# An antibody Fv at the surface of survivin

The starting design was an antibody Fv that laid its heavy-chain CDR-H3 loop along a strand of the target, baculoviral IAP repeat containing 5 (survivin). All structures and binding outcomes here were predicted by computer, and none was measured. Residues are numbered sequentially along each chain, not by an antibody scheme.

Target: MEALLKELLSMYNYESRLRTFTNWPFVKNCKCTPENMAKAGFIHCRSANEPDVAKCFFCLIELEGWEPNDDPREEHAKRCSCGFLSLTKRFDDLTMEEYYMLEMMRLRIFLVSVK

Starting design: VH: EVQLVESGGGLVQPGGSLRLSCAASGFTTSPGSMNWVRQAPGKGLEWVGEISYKDGKVTTHYAESVKGRFTISRDDSKNSLYLQMNSLKTEDTAVYYCARARRVTFSGLGPVGDFSPWGQGTTVTVSS VL: DIVMTQTPLSLSVTPGQPASISCKSSQSLLYAQGFNVLNWVLQKPGQSPQRLIYEASNRASGVPDRFSGSGSGTDFTLKISRVEAEDVGVYYCMQGFPPLTFGQGTKLEIK

The two are predicted to dock like this:
């Protein structure tokens, strides 16, 4: 529990999410680059048989079957009201109230995901 | 230049068997799901079944009308999908399409997404 | 099985006029509080099916903006703001929960 929560909190950091993208198939002539994926909240969920699975660290939406012209932020926003995508500040710049609201949203997502 | 090409259609007698192939080019078939859809002469589209990976394991689902008679398999080294059709009936007469779908989920197995690309189709005729 | 019902089954339209196709499902297609698993597919005469609208309202790449999808839950609509000759074909709605099912199709013709 504590180790899992610590890992999830670390994924608020862009560089941490970006580092998860290893052998990602879309590097050139595409919108769904590792950089754009990470900006949209995605982490790479590596599998030999599923090379392009990406999951949002916050809302847990998981997408695969990406196409070069897919914009990660648009594809994410079309499908859920993700609290991470609503942020206009860095994690370090959140007020206590903003941080508490995000943690309440994470708790709800966690409780839904275990059912 | 993304493309799916079906092959293996033909004329077969009731009770017979036939194996269809679907070869992909310009993309890898392992992400998402691969599907078979058929269209009887003058009729609408009918989903036949799908094959996908979930947690590294192959998962298949079939329409009730073909369950127990049809088997979907894949060969990732040839980037190809197969439909083995056994105990064929006259109502199985149709054009058979393969199609790719992306997957979106929040937890566990998610629904099958929209189909793109579609193949050109291969015709199966079951009659005596 | 989720039953998909399209109306009308046939539609004859003067070029430049609007068209509207209804699709109703026997169960809600809303997935995970997020999006509706409802797709629209067009099969032009003599061609394979092709994607048109995905997840109720998103146009596929290359689809003209005169096409729009709307609806949620069990009631969905495809609209063409101004029908052109190239829009002739059969329109199907499809739901993506296994076992997948299609509507009966709506044949669009030009008067």
């Amino acid at each position: 529990m504590e180790a899992l929560l610590k890992e999830l909190l670390s994924m608020y950091n862009y560089e941490s999410r970006l580092r998860t993208f290893t052998n990602w198939p879309f590097v050139k002539n595409c919108k769904c680059t590792p950089e754009n994926m990470a900006k949209a909240g995605f982490i790479h969920c590596r599998s030999a048989n599923e090379p392009d699975v990406a999951k949002c660290f916050f809302c847990l939406i998981e997408l695969e079957g990406w196409e070069p012209n897919d914009d990660p932020r648009e594809e994410h926003a079309k499908r859920c009201s993700c609290g991470f995508l609503s942020l206009t500040k860095r994690f370090d710049d959140l007020t206590m109230e903003e941080y508490y609201m995000l943690e309440m949203m994470r708790l709800r997502i966690f409780l839904v995901s275990v059912k | 230049e993304v493309q799916l090409v079906e092959s293996g259609g033909g004329l077969v007698q009731p009770g017979g068997s036939l194996r269809l192939s679907c070869a992909a080019s310009g993309f890898t078939t392992s992400p998402g799901s691969m599907n078979w859809v058929r269209q009887a002469p003058g009729k609408g589209l009918e989903w036949v079944g799908e094959i996908s990976y979930k947690d590294g394991k192959v998962t298949t689902h079939y329409a009730e009308s073909v369950k127990g008679r049809f088997t979907i398999s894949r060969d990732d080294s040839k980037n190809s999908l197969y439909l083995q059709m056994n105990s064929l009936k006259t109502e199985d007469t149709a054009v058979y399409y393969c199609a790719r779908a992306r997957r979106v989920t929040f937890s566990g197995l998610g629904p099958v997404g929209d189909f793109s690309p579609w193949g050109q189709g291969t015709t199966v005729t079951v009659s005596s | 099985d989720i039953v998909m019902t399209q109306t009308p089954l046939s539609l004859s339209v003067t070029p430049g006029q609007p068209a509207s196709i209804s699709c109703k499902s026997s169960q809600s297609l809303l997935y995970a509080q997020g999006f509706n698993v409802l797709n629209w597919v067009l099969q032009k005469p003599g061609q394979s099916p092709q994607r048109l609208i995905y997840e109720a309202s998103n146009r596929a790449s290359g689809v003209p903006d005169r096409f729009s999808g709307s609806g949620s839950g069990t009631d969905f609509t495809l609209k063409i703001s101004r029908v052109e000759a190239e829009d002739v074909g059969v329109y199907y709605c499809m739901q993506g929960f296994p076992p997948l099912t299609f509507g009966q199709g709506t044949k669009l013709e030009i008067k």

Heavy-chain Arg103 and Thr105 paired backbone to backbone with target Glu64 and Glu62, while heavy-chain Val104 and Phe106 rested against target Ile61. Heavy-chain Arg100 and Arg102 faced the acidic loop around target Glu67, and CDR-H1 and CDR-H2 met the loop around target Glu50. The light chain leaned on the helix carrying target Lys78 and Arg79. Each round altered the incumbent, the best design up to that point.

## The target's strand and its surroundings

Round 1 assessed heavy-chain p.Phe106Ser, which removed a ring lying against target Ile61 and Cys80. In the prediction, the binder underperformed the incumbent. It could not be placed reliably, so its new contacts were unknown. A small, polar serine probably left this hydrophobic patch uncovered.

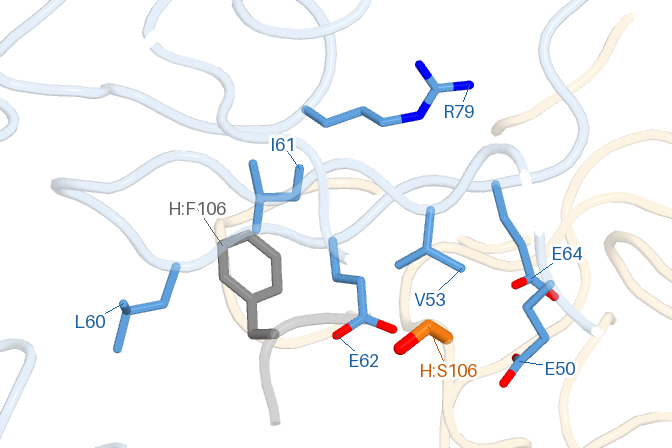
Heavy-chain p.Phe106Ser is overlaid on the earlier pose, with the old side chain gray, the new one orange, and target residues including Leu60, Ile61 and Arg79 blue. Dashes in these pictures mark polar contacts in a single prediction; only those that persist from model to model count as bonds in the text.

The change in round 2 was heavy-chain p.Val104Gln, at a valine nestled against target Ile61, Leu63 and Arg79. The computed outcome for binding was a steep decline. No dependable arrangement of the complex emerged. Glutamine is longer than valine, and its amide was probably costly to bury among nonpolar side chains.

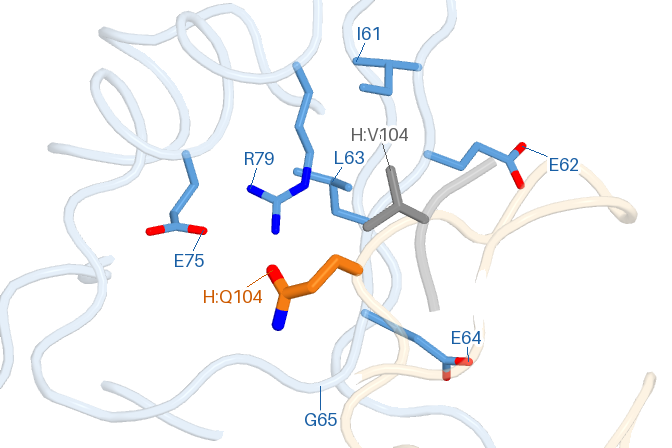
Heavy-chain p.Val104Gln is shown with target Ile61, Leu63, Arg79 and their neighbours.

Round 3 combined heavy-chain p.Arg100Gly with light-chain p.Phe35Asn. The arginine had formed a salt bridge with target Glu67 and a hydrogen bond to the backbone of target Gly65, while the phenylalanine had rested on target Arg79. With both applied, predicted binding was greatly reduced, and the binder's position became uncertain. Either loss could have been responsible, since neither change was tested alone.

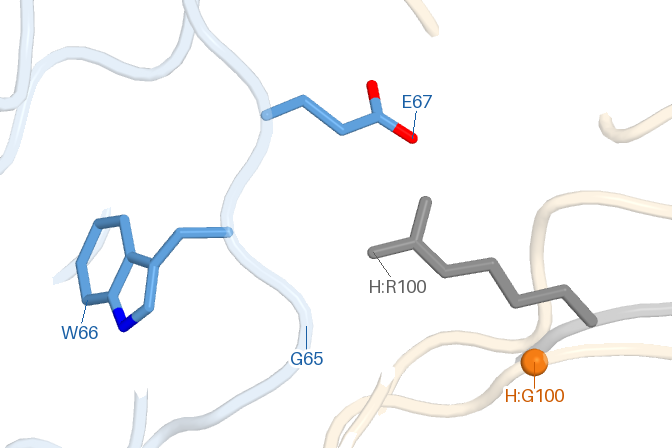
Heavy-chain p.Arg100Gly is shown beside target Gly65, Trp66 and Glu67.

Round 4 introduced heavy-chain p.Val104His, again replacing the valine that touched target Ile61, Leu63 and Arg79. The variant was predicted to lose much of its affinity, and gave no trustworthy contacts to inspect. Together with the glutamine result, this suggested a site suited to a compact, nonpolar residue, although the effects of size and polarity were not separated.

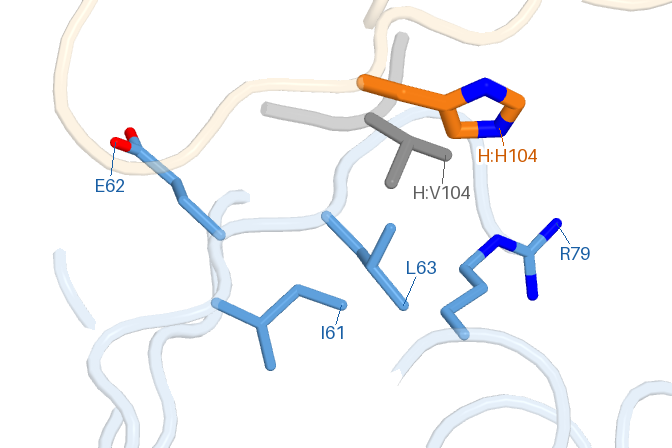
Heavy-chain p.Val104His appears with target Ile61, Glu62, Leu63 and Arg79.

## The loop around target Glu67

In round 5, heavy-chain p.Arg102Lys replaced an arginine that lay against target Gly65 and formed salt bridges with target Glu67, Asp70 and Glu75, close to the positive charge of target Arg79. What the change did to modelled binding was strengthen it, and the variant became the incumbent. Lysine kept the contacts with target Gly65, Glu67 and Asp70 but not Glu75, and heavy-chain Arg100 lost its bridge to target Glu67. Relief of the repulsion from target Arg79 may have outweighed those losses.

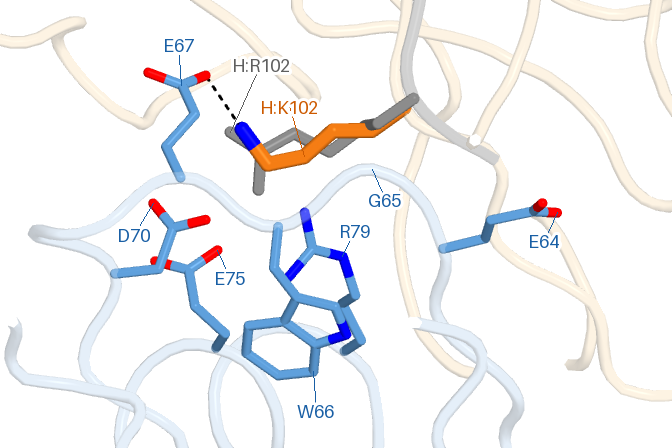
Heavy-chain p.Arg102Lys is shown among target Gly65, Glu67, Asp70, Glu75 and Arg79.

Round 6 assessed heavy-chain p.Arg100Tyr, where the arginine now lay against target Gly65 and hydrogen-bonded to the backbones of target Gly65 and Trp66. The binder was predicted to underperform the incumbent by a wide margin, and its placement was unresolved. A rigid, neutral tyrosine probably could not replace a flexible, positive hydrogen-bond donor in these acidic surroundings.

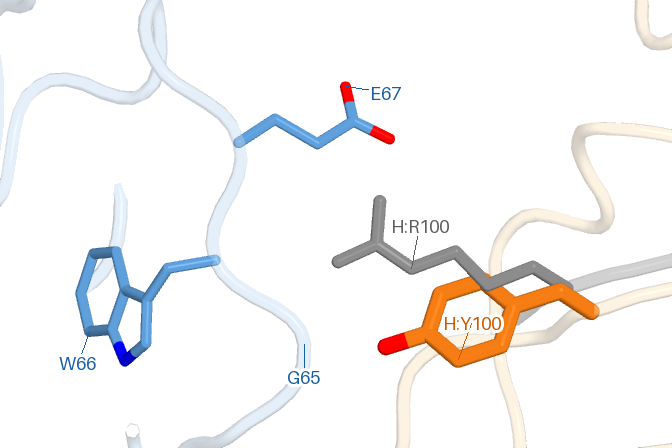
Heavy-chain p.Arg100Tyr is drawn with target Gly65, Trp66 and Glu67.

## Across the heavy-chain loops

The change in round 7 was heavy-chain p.Asp55Glu, at a CDR-H2 residue whose backbone hydrogen-bonded to target Glu50. The predicted outcome was essentially no difference in binding, so the incumbent stayed. The glutamate only grazed target Glu50, suggesting that the earlier bond had contributed little.

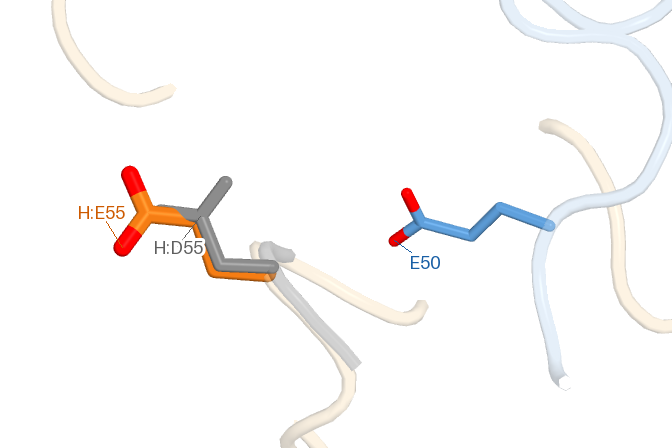
Heavy-chain p.Asp55Glu is shown next to target Glu50.

Round 8 made heavy-chain p.Phe106Ile, exchanging the ring that met target Ile61 and Cys80 for a branched side chain. With it applied, computed binding was sharply reduced. Isoleucine still touched target Ile61 but no longer Cys80, although heavy-chain Arg100 regained its bridge to target Glu67. Since serine had also fallen short, the position seemed to need the reach or flat face of the ring, beyond hydrophobicity alone.

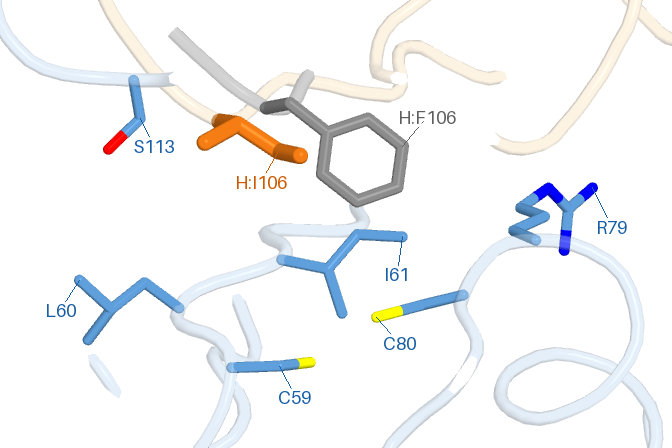
Heavy-chain p.Phe106Ile appears with target Leu60, Ile61, Arg79 and Cys80.

Round 9 paired heavy-chain p.Tyr53Lys with heavy-chain p.Ala101Arg. The tyrosine had leaned on target Asn49 and Glu50, while the alanine had no consistent contact. The variant was predicted to gain a great deal of affinity, and both changes were carried forward.

The new lysine touched target Asn49 and hydrogen-bonded through its backbone to target Glu50, whereas the new arginine merely brushed target Gly65. Nearby, heavy-chain Arg100 gained a salt bridge to target Asp52, heavy-chain Lys102 a hydrogen bond to the backbone of target Gly65, and heavy-chain Arg103 close contact with target Glu64. Heavy-chain Pro31 and Gly32 lost their contacts. Added positive charge may have helped the loops resettle on this acidic surface, but neither change could be credited alone.

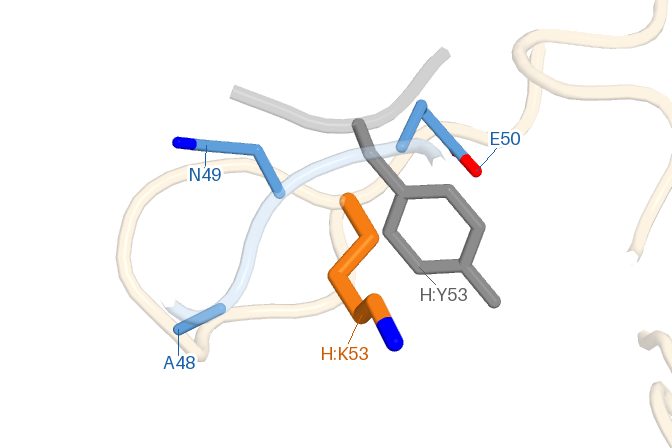
Heavy-chain p.Tyr53Lys is shown beside target Ala48, Asn49 and Glu50.

In round 10, heavy-chain p.Ser30Val replaced a CDR-H1 serine in faint contact with target Glu50 and Pro51. The change left predicted binding about as it was, and was not kept. Valine just reached target Asn49, while hydrogen bonds elsewhere were traded. The position was probably too peripheral to matter much.

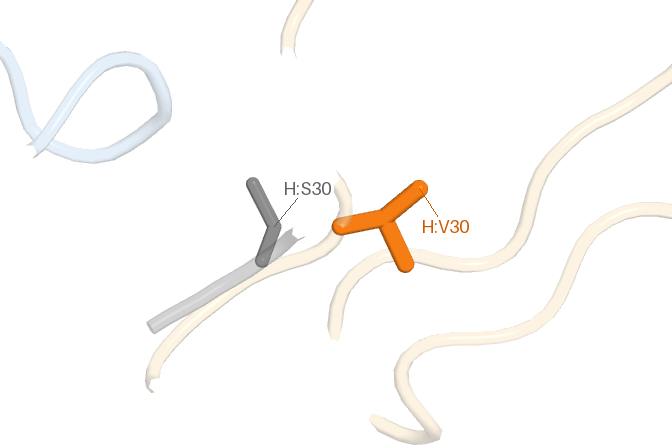
Heavy-chain p.Ser30Val is shown with the old binder overlaid on the new pose and no target residue near enough to draw.

Round 11 assessed heavy-chain p.Arg103Phe. The arginine had engaged target Glu64 through backbone pairing, close packing and a salt bridge. The modelled binder underperformed the incumbent. Phenylalanine preserved the pairing and packing, so the loss of positive charge was the likely cause.

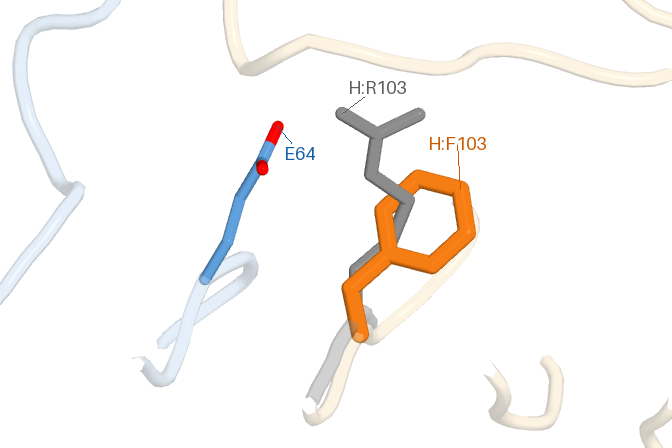
Heavy-chain p.Arg103Phe is drawn with target Glu64.

The change in round 12 was heavy-chain p.Lys53Leu, at the lysine contacting target Asn49 and Glu50. The computed outcome was no appreciable shift in binding, and lysine was retained. Leucine kept the contact with target Asn49 but not the backbone bond to Glu50. Heavy-chain Gly32 and Asp55 gained backbone hydrogen bonds, while heavy-chain Arg100 let go of target Asp52 and Trp66. A positive charge at heavy-chain position 53 thus appeared dispensable in this background.

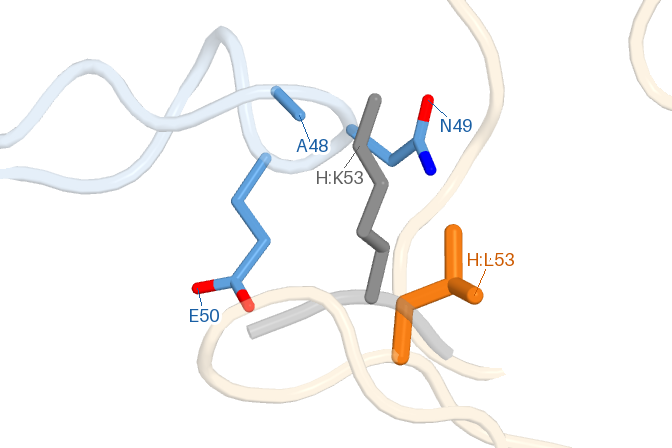
Heavy-chain p.Lys53Leu appears beside target Ala48, Asn49 and Glu50.

Round 13 introduced heavy-chain p.Lys102Phe, removing a lysine that bridged to target Glu67 and Asp70 and hydrogen-bonded to the backbone of target Gly65. With it applied, binding was expected to be much reduced. The ring settled against target Leu63, Glu64, Gly65 and Arg79, but the lysine's polar bonds vanished, and heavy-chain Arg100 lost its hold on target Asp52, Gly65 and Trp66. Broader packing apparently could not substitute for a well-placed charge.

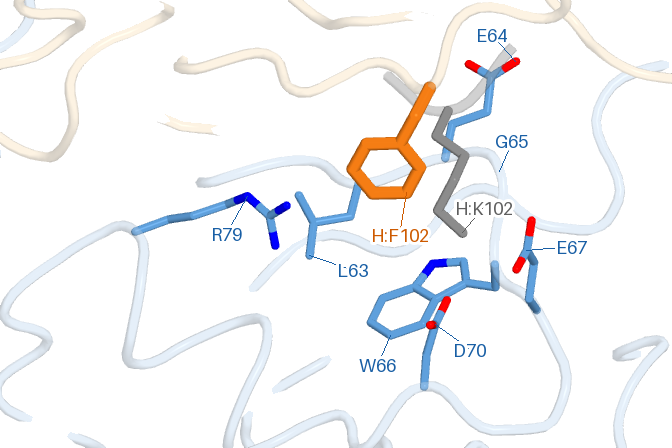
Heavy-chain p.Lys102Phe is shown among target Leu63, Glu64, Gly65, Glu67, Asp70 and Arg79.

## CDR-H3 between the target's strand and helices

Round 14 made heavy-chain p.Ser107Pro, at a serine that only skimmed target Leu60 and Ser113. The variant was predicted to gain affinity and became the incumbent. Proline fitted against target Leu60 in the strand and target Ile109 and Ser113 in a helix, and neighbouring heavy-chain Phe106 gained contact with target Arg79. The proline ring probably covered more nonpolar surface, and its restricted backbone may also have steadied the loop.

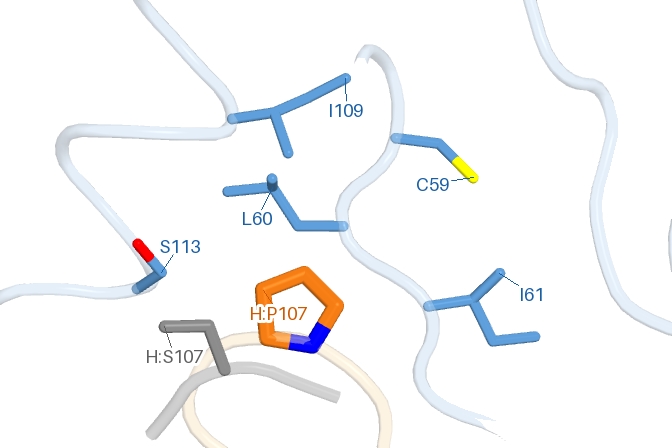
Heavy-chain p.Ser107Pro is drawn with target Leu60, Ile61, Ile109 and Ser113.

Round 15 combined heavy-chain p.Thr105Arg with light-chain p.Tyr54Trp. The threonine had paired backbones with target Glu62, and the tyrosine had hydrogen-bonded to target Glu75 and Lys78. Together the changes weakened predicted binding. Arginine kept the pairing and added a salt bridge to target Glu62, while tryptophan lay against target Glu75, Lys78 and Arg79 without the hydrogen bonds. Losing those bonds, or the contacts that heavy-chain Ser30 and Lys53 had made with target Glu50, may have mattered, but the effects of the two changes could not be separated.

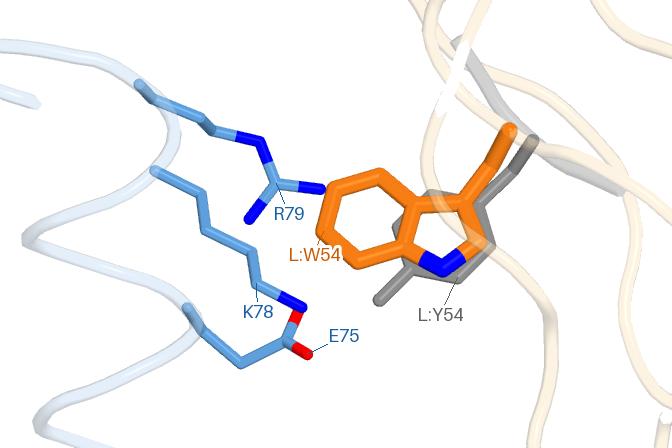
Light-chain p.Tyr54Trp is shown with target Glu75, Lys78 and Arg79.

Round 16 assessed heavy-chain p.Arg103Lys, at the arginine that paired with, lay against and formed a salt bridge to target Glu64. In the prediction, the binder performed like the incumbent, which stayed. Lysine kept the backbone bond and packing without the salt bridge. Because phenylalanine had kept the same contacts and fared worse, a nearby positive charge seemed to matter more than that particular bridge.

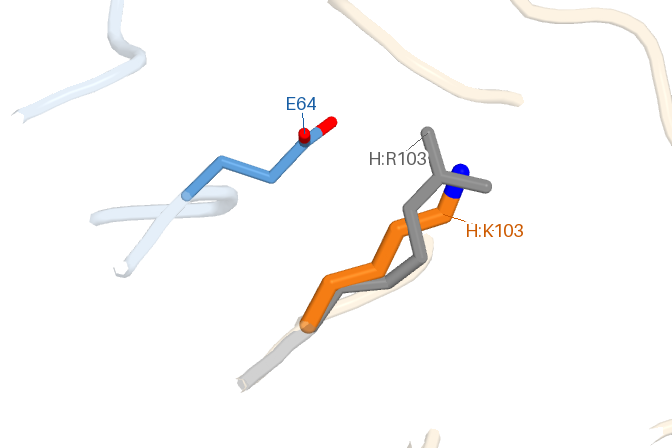
Heavy-chain p.Arg103Lys appears next to target Glu64.

## The whole interface

The best design overall carried heavy-chain p.Tyr53Lys, p.Ala101Arg, p.Arg102Lys and p.Ser107Pro, with the light chain unchanged. It was predicted to bind far better than the starting design, through a confidently modelled interface.

Final design: VH: EVQLVESGGGLVQPGGSLRLSCAASGFTTSPGSMNWVRQAPGKGLEWVGEISKKDGKVTTHYAESVKGRFTISRDDSKNSLYLQMNSLKTEDTAVYYCARRKRVTFPGLGPVGDFSPWGQGTTVTVSS VL: DIVMTQTPLSLSVTPGQPASISCKSSQSLLYAQGFNVLNWVLQKPGQSPQRLIYEASNRASGVPDRFSGSGSGTDFTLKISRVEAEDVGVYYCMQGFPPLTFGQGTKLEIK

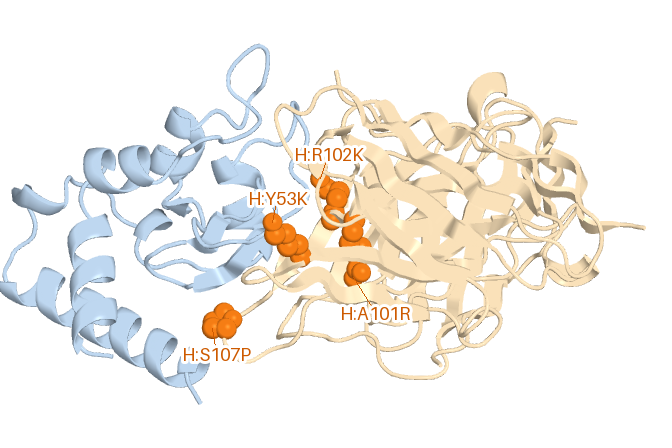
The final complex is shown with the target pale blue, the binder pale orange and the side chains that differ from the start as orange spheres.

For this target, the predictions favored a CDR-H3 that paired its backbone with target Glu62 and Glu64 and presented positive side chains to the surrounding acids. On the heavy chain, that meant arginine at 100, lysine in preference to arginine at 102, near target Arg79, and either residue at 103. Further along, they favored shaped nonpolar contacts: compact heavy-chain Val104 and aromatic Phe106 against target Ile61, and heavy-chain Pro107 against target Leu60 and Ile109.

Heavy-chain Lys53 and Arg101 were favored as a pair, although leucine served about as well at 53, and heavy-chain positions 30 and 55 tolerated the changes tried. Light-chain Phe35 and Tyr54 were altered only alongside other changes, so their own importance remained open. The predictions argued against aromatic replacements for the charges at heavy-chain 100, 102 and 103, against larger polar residues at 104, and against trading the ring at 106 for a smaller side chain.